Side-chain choices in a minibinder for a PadR family regulator

The starting design is a minibinder of 74 residues: MTKREFDQLLMKLIRLSRRALRKNQRYLARDQRKAREEGSQYAADQAFILAILIVIIQDYIGAIQELRRMLAAM

Its target is a PadR family transcriptional regulator from a Candidatus Bathyarchaeota archaeon, possibly one domain of the full protein: MVKNFVYAFIRGLNKPIILWLLYIKPRSGYELMKEFTKLTGQKLKPGIVYPFLHHLEKGGFTVSKWIEKGKRKIKYYSLTKKGENLLDRIRNFFSMPIKELITDMLAEKGEIN

Here is the predicted structure of the unmutated complex.
Amino acid sequence: MVKNFVYAFIRGLNKPIILWLLYIKPRSGYELMKEFTKLTGQKLKPGIVYPFLHHLEKGGFTVSKWIEKGKRKIKYYSLTKKGENLLDRIRNFFSMPIKELITDMLAEKGEIN
Amino acid sequence: MTKREFDQLLMKLIRLSRRALRKNQRYLARDQRKAREEGSQYAADQAFILAILIVIIQDYIGAIQELRRMLAAM
Repeated sequence: MVKNFVYAFIRGLNKPIILWLLYIKPRSGYELMKEFTKLTGQKLKPGIVYPFLHHLEKGGFTVSKWIEKGKRKIKYYSLTKKGENLLDRIRNFFSMPIKELITDMLAEKGEIN
Repeated sequence: MTKREFDQLLMKLIRLSRRALRKNQRYLARDQRKAREEGSQYAADQAFILAILIVIIQDYIGAIQELRRMLAAM
């Protein structure tokens, strides 16, 4: 029950979490999916990740480069300054509603006693 | 917190998020017009940011609506 609520909530946060993971450091699409599952317990599908990364790069919010790893070339994405500005706007949106919700929850529960 | 109290907080979160959604949709329309009519790259960049933010807000509202449906089934 609680696990199902957490999963539903996290599904609405896929894109903000991707942007935050790129803010922390450059990552491949595979690394993004792997870290997302590690953090959330949910599988992030390539069909969500790669179209979003492509869209971001088209707008200049990420840049990518190919890096050789063993016998492969792996594409790594980095958040640009424009991408950091996008993340800041997302943070501002989430902090306004979430702050108010948390305040209401604390006032109603009286758990600050 | 009661089930009803939690649902009321979820409804409040939806209302606040819809207010933010409408505001950003108005800014998007304005910046898209400026990009088209003035050729402003700054306005085009702002429109792109707003379009992504709008999708993120819509995803969030959808998730909260799903939480409310799950809560109602309890």

All structures and outcomes here reflect a computational prediction of the interface, and none comes from an experiment.

The binder lays two helices against a largely helical surface. Its first helix meets target Phe93, Pro97, Glu100, Leu101 and Asp104. Its second runs from target Lys82 and Phe61, past Arg89, Ile90 and Phe94, to Phe9 and Phe5. Salt bridges join binder Lys12, Asp45, Asp59 and Glu66 to target Asp104, Lys82, Lys15 and Arg11, respectively. Each trial alters the baseline, meaning the best design so far, and is judged against it.

Trial 1. L9I/M74E changes binder Leu9, which rests on target Leu101 from the first helix, and the terminal Met74, which lies against target Met1 and Phe5. The pair is predicted to be tolerated, with no real gain, so the baseline stays. Ile9 only grazes target Leu101 and Met105, while Glu74 keeps Met1 and loses Phe5. These outlying contacts probably contribute little.

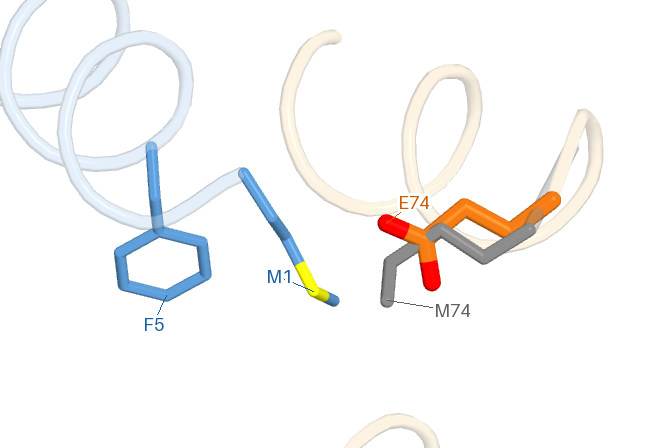
The M74E site with target Met1 and Phe5; in the close-ups the old side chain is gray, the new one orange and the target's residues blue. Dashes in these pictures mark polar contacts in a single prediction; the text goes by what most predictions agree on, which may be fewer bonds.

Trial 2. I56E puts a carboxylate in the middle of the binder's second helix, where Ile56 sits among target Lys15, Pro16, Ile90 and Phe94. The modelled interaction gets much weaker, and the mutation is dropped. No reliable bound arrangement emerges, so there are no new contacts to read. A likely cause is the cost of stripping water from a charge in a mostly nonpolar pocket, even with a lysine nearby.

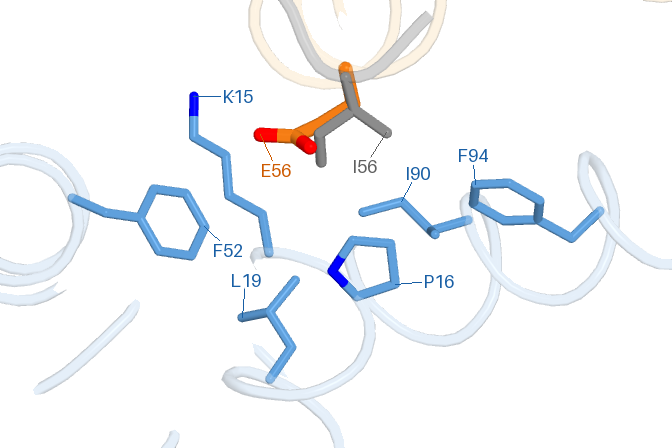
I56E among target Lys15, Pro16, Ile90 and Phe94.

Trial 3. S17L enlarges a small polar residue of the binder's first helix that touches target Phe93. This is expected to hurt, and serine stays. Leu17 still meets Phe93, and binder Leu53 now does too, but binder Tyr60 loses that ring and Leu9 loses target Leu101. The added bulk may disturb how the neighbouring side chains settle.

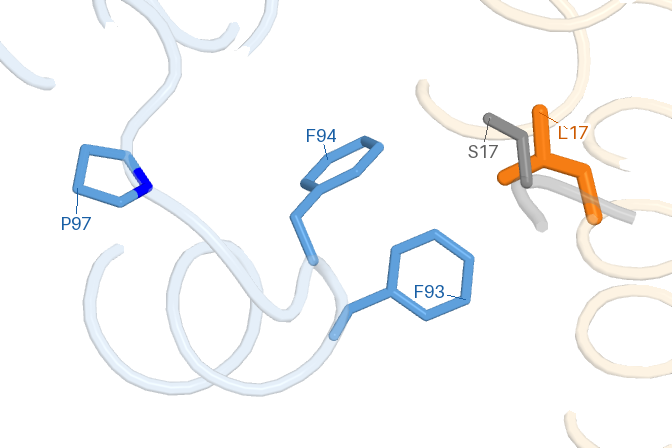
S17L beside target Phe93, Phe94 and Pro97.

Trial 4. F48I/Y60V replaces two aromatic residues on the binder's second helix. Phe48 covers target His55, Gly59 and Phe61, while Tyr60 reaches target Phe9, Leu13, Phe93 and Phe94. The combination is predicted to be damaging and is set aside. Ile48 retains only Phe61, and Val60 only Phe93 and Phe94, although binder Ala63 picks up Phe9. Shorter reach is a plausible cause, but the two effects cannot be separated.

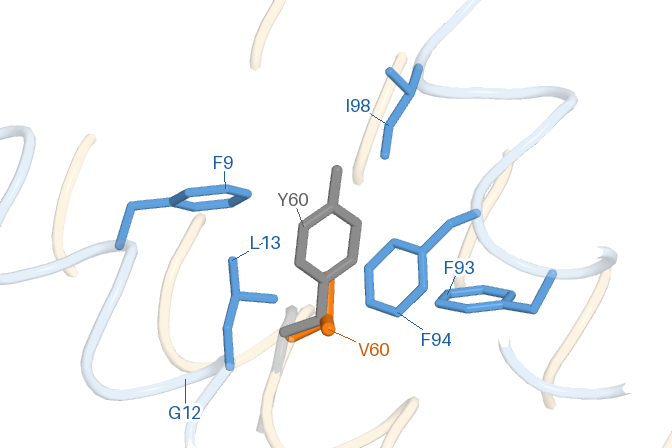
Y60V with target Phe9, Leu13, Phe93 and Phe94.

Trial 5. D45Y/Y60Q changes binder Asp45, the salt-bridge partner of target Lys82, along with Tyr60 in its cluster of target phenylalanines. The modelled interaction becomes far weaker, leaving the baseline as it is. The binder cannot be placed on the target with confidence. Losing the charge pair, putting a polar amide among nonpolar rings, or both could be responsible.

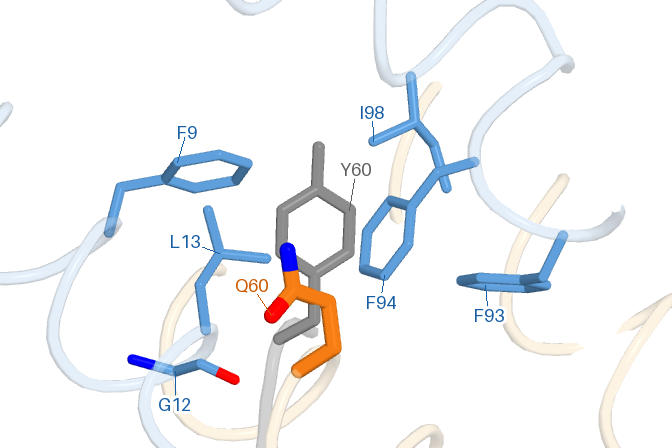
Y60Q facing target Phe9, Leu13, Phe93 and Phe94.

Trial 6. E66K reverses a charge late in the binder's second helix, where Glu66 touches target Ala8 and pairs with Arg11. The predicted effect is neutral, and Glu66 remains. Lys66 keeps the Ala8 contact while bringing its positive charge near Arg11. Water may screen the charges here, a reminder that a salt bridge in a model need not be worth much.

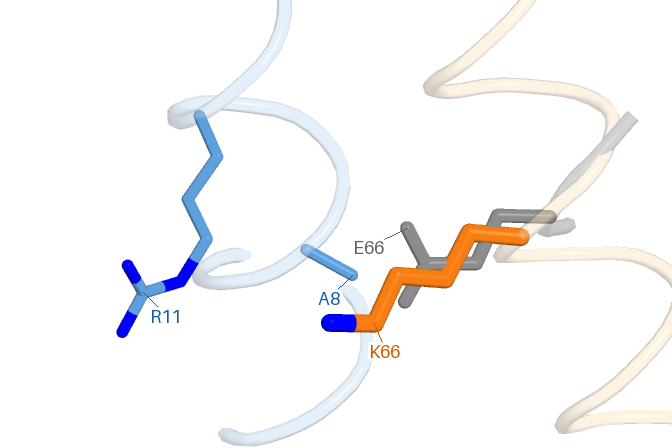
E66K next to target Ala8 and Arg11.

Trial 7. L50T/I56V alters two residues of the binder's second helix: Leu50, which only brushes target Arg89, and Ile56, which contacts target Lys15, Pro16, Ile90 and Phe94. The modelled interaction gets much stronger, and both mutations enter the baseline. Thr50 forms a hydrogen bond to Arg89, as does binder Asn24. Val56 keeps Pro16, Ile90 and Phe94 but leaves Lys15, and binder Ile52 loses target Phe61. The gain could come from polar partners for the arginine, an easier fit for the smaller valine, or both, since neither mutation is tested alone.

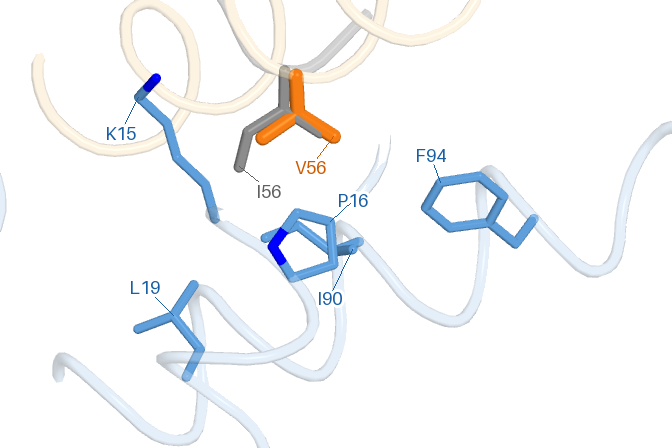
I56V among target Lys15, Pro16, Ile90 and Phe94.

Trial 8. Y60I/M74W changes binder Tyr60, which in this baseline leans on target Phe93 and Phe94, and Met74, which touches target Phe5. Together they are expected to hurt, and neither is kept. Ile60 meets target Leu13 and Phe94 but not Phe93, while Trp74 spans target Met1 and Phe5. Binder Ser17, Leu53 and Val56 also lose contact with target Phe93, Arg89 and Phe94, respectively. Every variant lacking Tyr60 has fared worse, suggesting that its ring supports the central packing, though each carries a second mutation.

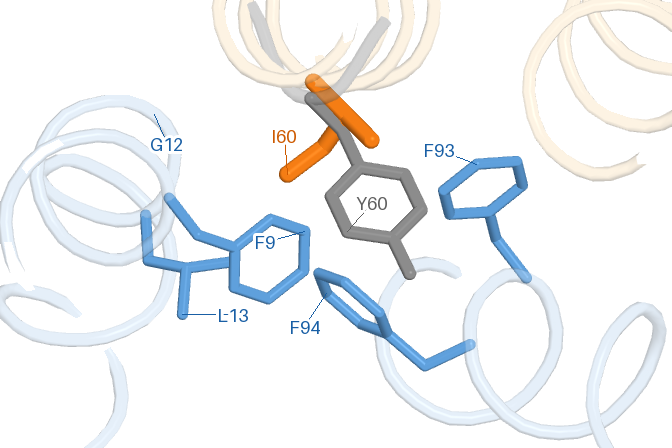
Y60I with target Phe9, Leu13, Phe93 and Phe94.

Trial 9. F48W/A63P enlarges binder Phe48, which lies over target His55, Gly59 and Phe61, and replaces Ala63, in glancing contact with target Ala8, Phe9 and Gly12. The modelled interaction is essentially unchanged, so the baseline holds. Trp48 keeps the old partners and adds target Lys58, while Pro63 settles against Ala8 and Gly12. Proline usually strains a helix, so a gain and a cost may cancel, or neither change may matter much.

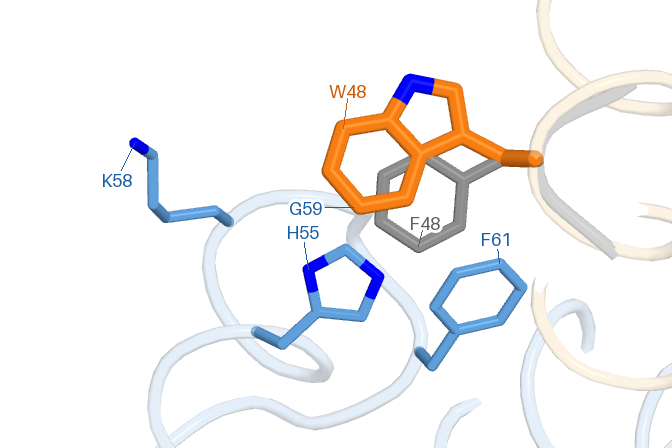
F48W beside target His55, Lys58, Gly59 and Phe61.

Trial 10. R19V/A63G shortens a side chain on each binder helix. Arg19 just reaches target Glu100, and Ala63 skims target Ala8, Phe9 and Gly12. The pair is predicted to be tolerated without benefit and is not carried forward. Val19 has no consistent target partner, and Gly63 only grazes target Ala8 and Arg11. Neither original side chain seems to bear much load.

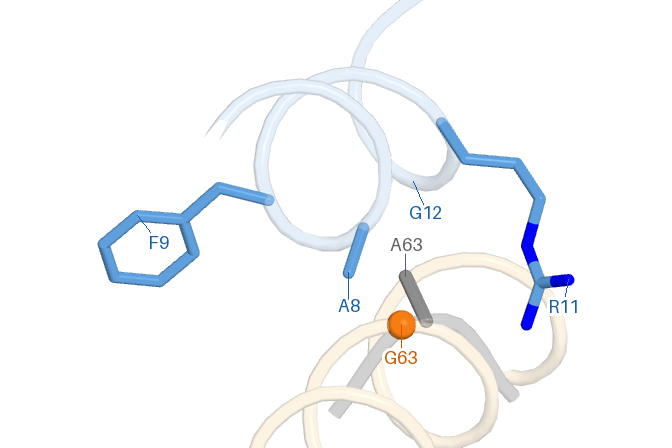
A63G near target Ala8, Phe9, Arg11 and Gly12.

Trial 11. L71Y puts a ring near the end of the binder's second helix, where Leu71 makes only faint contact with target Phe5 in this baseline. Little changes in the modelled interaction, and leucine stays. Tyr71 does sit more fully against Phe5, but extra contact at this edge apparently adds little.

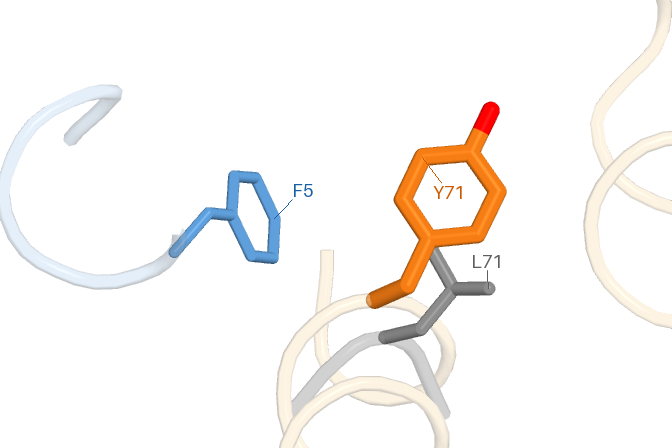
L71Y alongside target Phe5.

Trial 12. L53I swaps in an isomer at the centre of the binder's second helix, where Leu53 touches target Arg89, Ile90 and Phe93. It is predicted to be severely damaging and is discarded. Ile53 holds only Arg89, and binder Thr50 loses its hydrogen bond to that residue. New contacts farther out, including a salt bridge from binder Lys12 to target Glu108, do not compensate. Isoleucine branches closer to the backbone than leucine and probably cannot fill the same space.

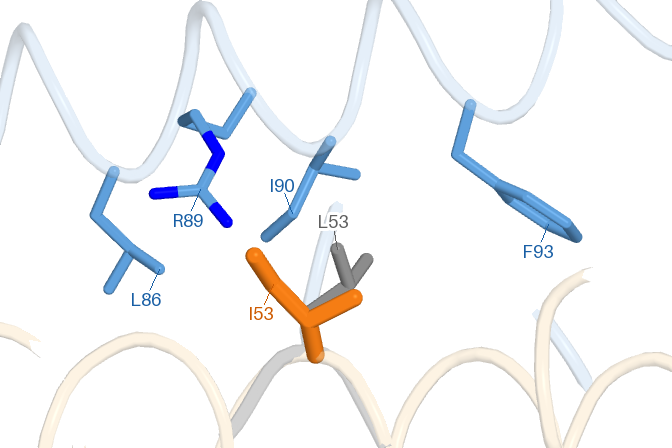
L53I with target Leu86, Arg89, Ile90 and Phe93.

Trial 13. I57L makes the opposite swap one turn along, where binder Ile57 rests on target Phe93. The modelled interaction weakens sharply, so Ile57 is retained. Leu57 still touches Phe93, binder Ser17 loses that ring, and binder Gln46 gains a hydrogen bond to target Arg89. These modest shifts do not explain so large an effect, though the fit around Phe93 may be sensitive to exact shape.

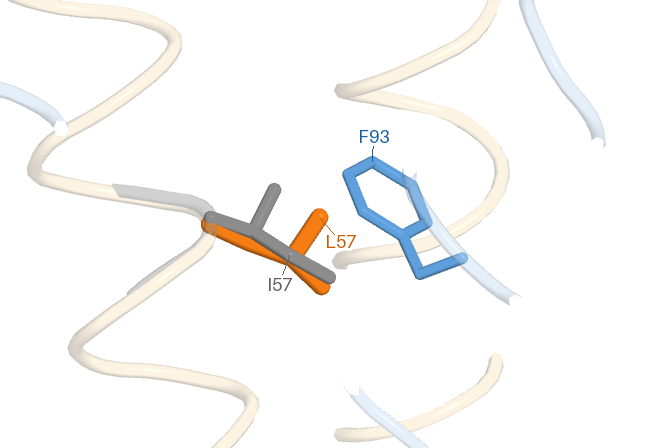
I57L beside target Phe93.

Trial 14. V56M lengthens binder Val56, which nestles against target Pro16, Ile90 and Phe94. This is expected to hurt badly, and valine stays. Met56 reaches target Lys15 and Phe52 and keeps Pro16 and Ile90, but loses Phe94. Nearby, binder Val55 and Asp59 come away from target Lys15 and Gly12, respectively. The longer chain may push the helix out of position. Taken with the glutamate result, this suggests a pocket suited to a compact nonpolar residue.

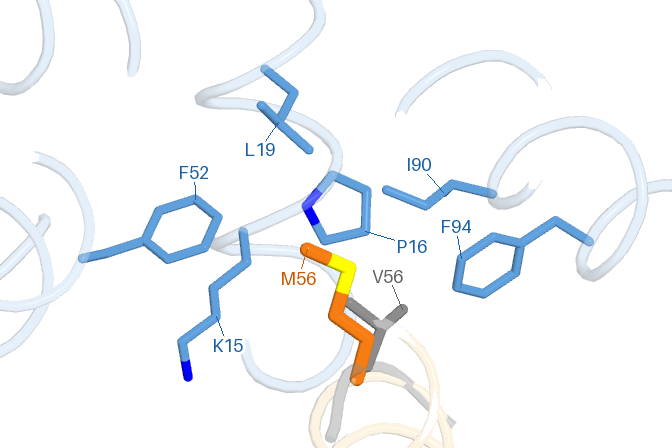
V56M among target Lys15, Pro16, Phe52, Ile90 and Phe94.

Trial 15. I49W/L67V changes opposite ends of the binder's second helix. Ile49 contacts target Phe61, Leu86 and Arg89, and Leu67 contacts target Phe5. The pair is predicted to be highly damaging and is left out. Trp49 adds target Lys82 and Asn85, and Val67 adds target Phe9. However, binder Asn24 and Thr50 lose their hydrogen bonds to Arg89, and Asp45 no longer lies against Lys82. The bulky indole may crowd this polar network, although a cost from Val67 cannot be excluded.

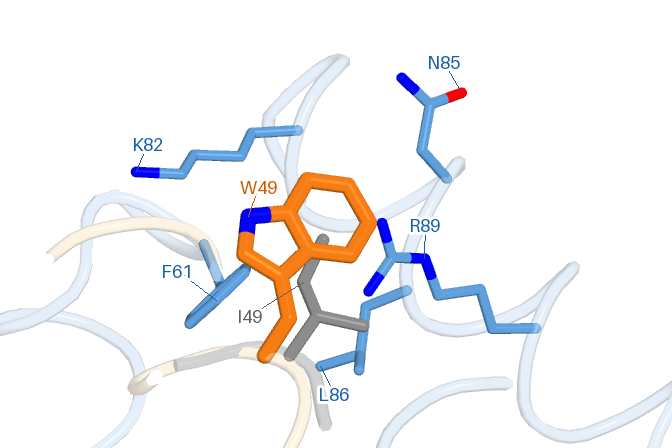
I49W with target Phe61, Lys82, Asn85, Leu86 and Arg89.

Trial 16. F48D replaces the binder ring that covers target His55, Gly59 and Phe61 with a short acidic side chain. The mutation is predicted to be advantageous and joins the baseline. Asp48 gives up His55 and Gly59, keeps Phe61 and forms a salt bridge with target Lys82. Binder Ile49 now touches Lys82, and Ile52 regains Phe61. Charge pairing probably serves this position better than nonpolar bulk, consistent with the lack of gain in the variants carrying isoleucine or tryptophan here.

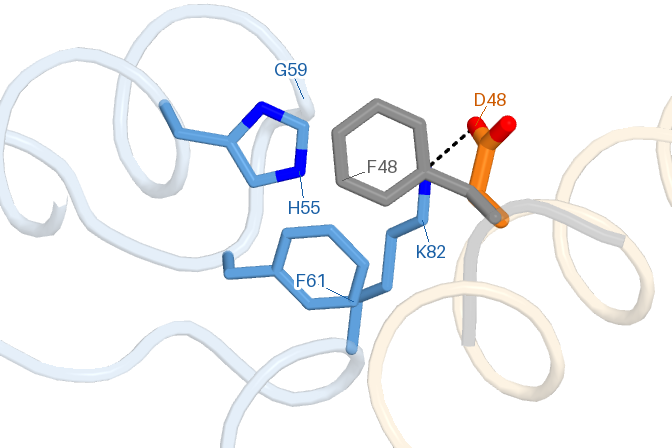
F48D beside target His55, Gly59, Phe61 and Lys82.

Trial 17. R19K keeps the positive charge on the binder's first helix where Arg19 lightly touches target Glu100. The modelled interaction stays about level, and the baseline is unchanged. Lys19 makes no lasting contact with the target. As with valine earlier, the position appears to matter little to the interface.

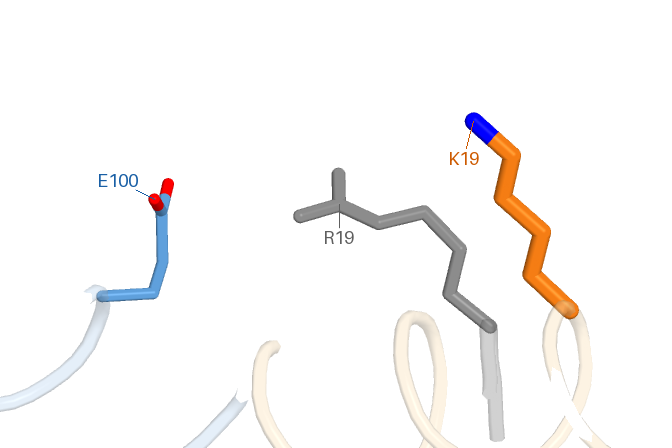
R19K near target Glu100.

The best design overall carries F48D/L50T/I56V: MTKREFDQLLMKLIRLSRRALRKNQRYLARDQRKAREEGSQYAADQADITAILIVVIQDYIGAIQELRRMLAAM

Its interface is predicted with confidence, and its modelled interaction is much stronger than that of the starting design.

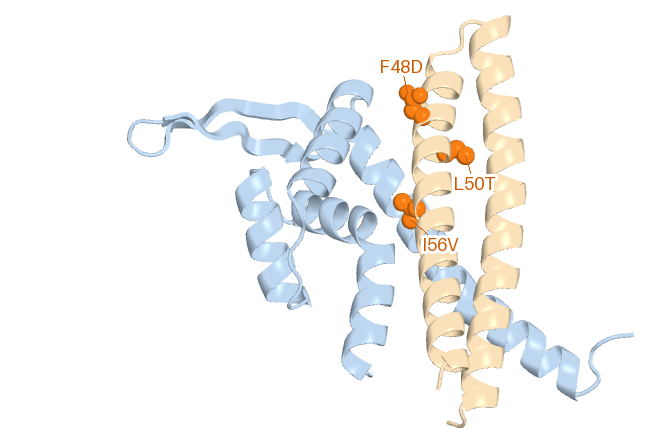
The whole final complex, with the target pale blue, the binder pale orange and the side chains that differ from the start as orange spheres.

The predictions favor a closely fitted nonpolar core against target Pro16, Ile90, Phe93 and Phe94. On the binder, that means leucine at 53, isoleucine at 57 and a compact nonpolar residue such as valine at 56, with a small side chain at 17. Tyrosine at 60 also appears preferred, although the evidence comes only from paired mutations.

Beside that core, the predictions favor polar partners for the target's basic residues. Binder Asp48 joins Asp45 at target Lys82, while binder Thr50 and Asn24 form hydrogen bonds to target Arg89, with binder Ile49 touching both basic side chains. Binder positions 9, 19, 63, 66, 71 and 74 look more permissive, each accepting a substitution with little predicted change.

The changes to avoid are charge or extra length at binder position 56, bulk at 17 and probably 49, and loss of the ring at 60. Leucine and isoleucine should not be treated as interchangeable at 53 or 57, where the predictions depend on a side chain's shape as well as its nonpolar character.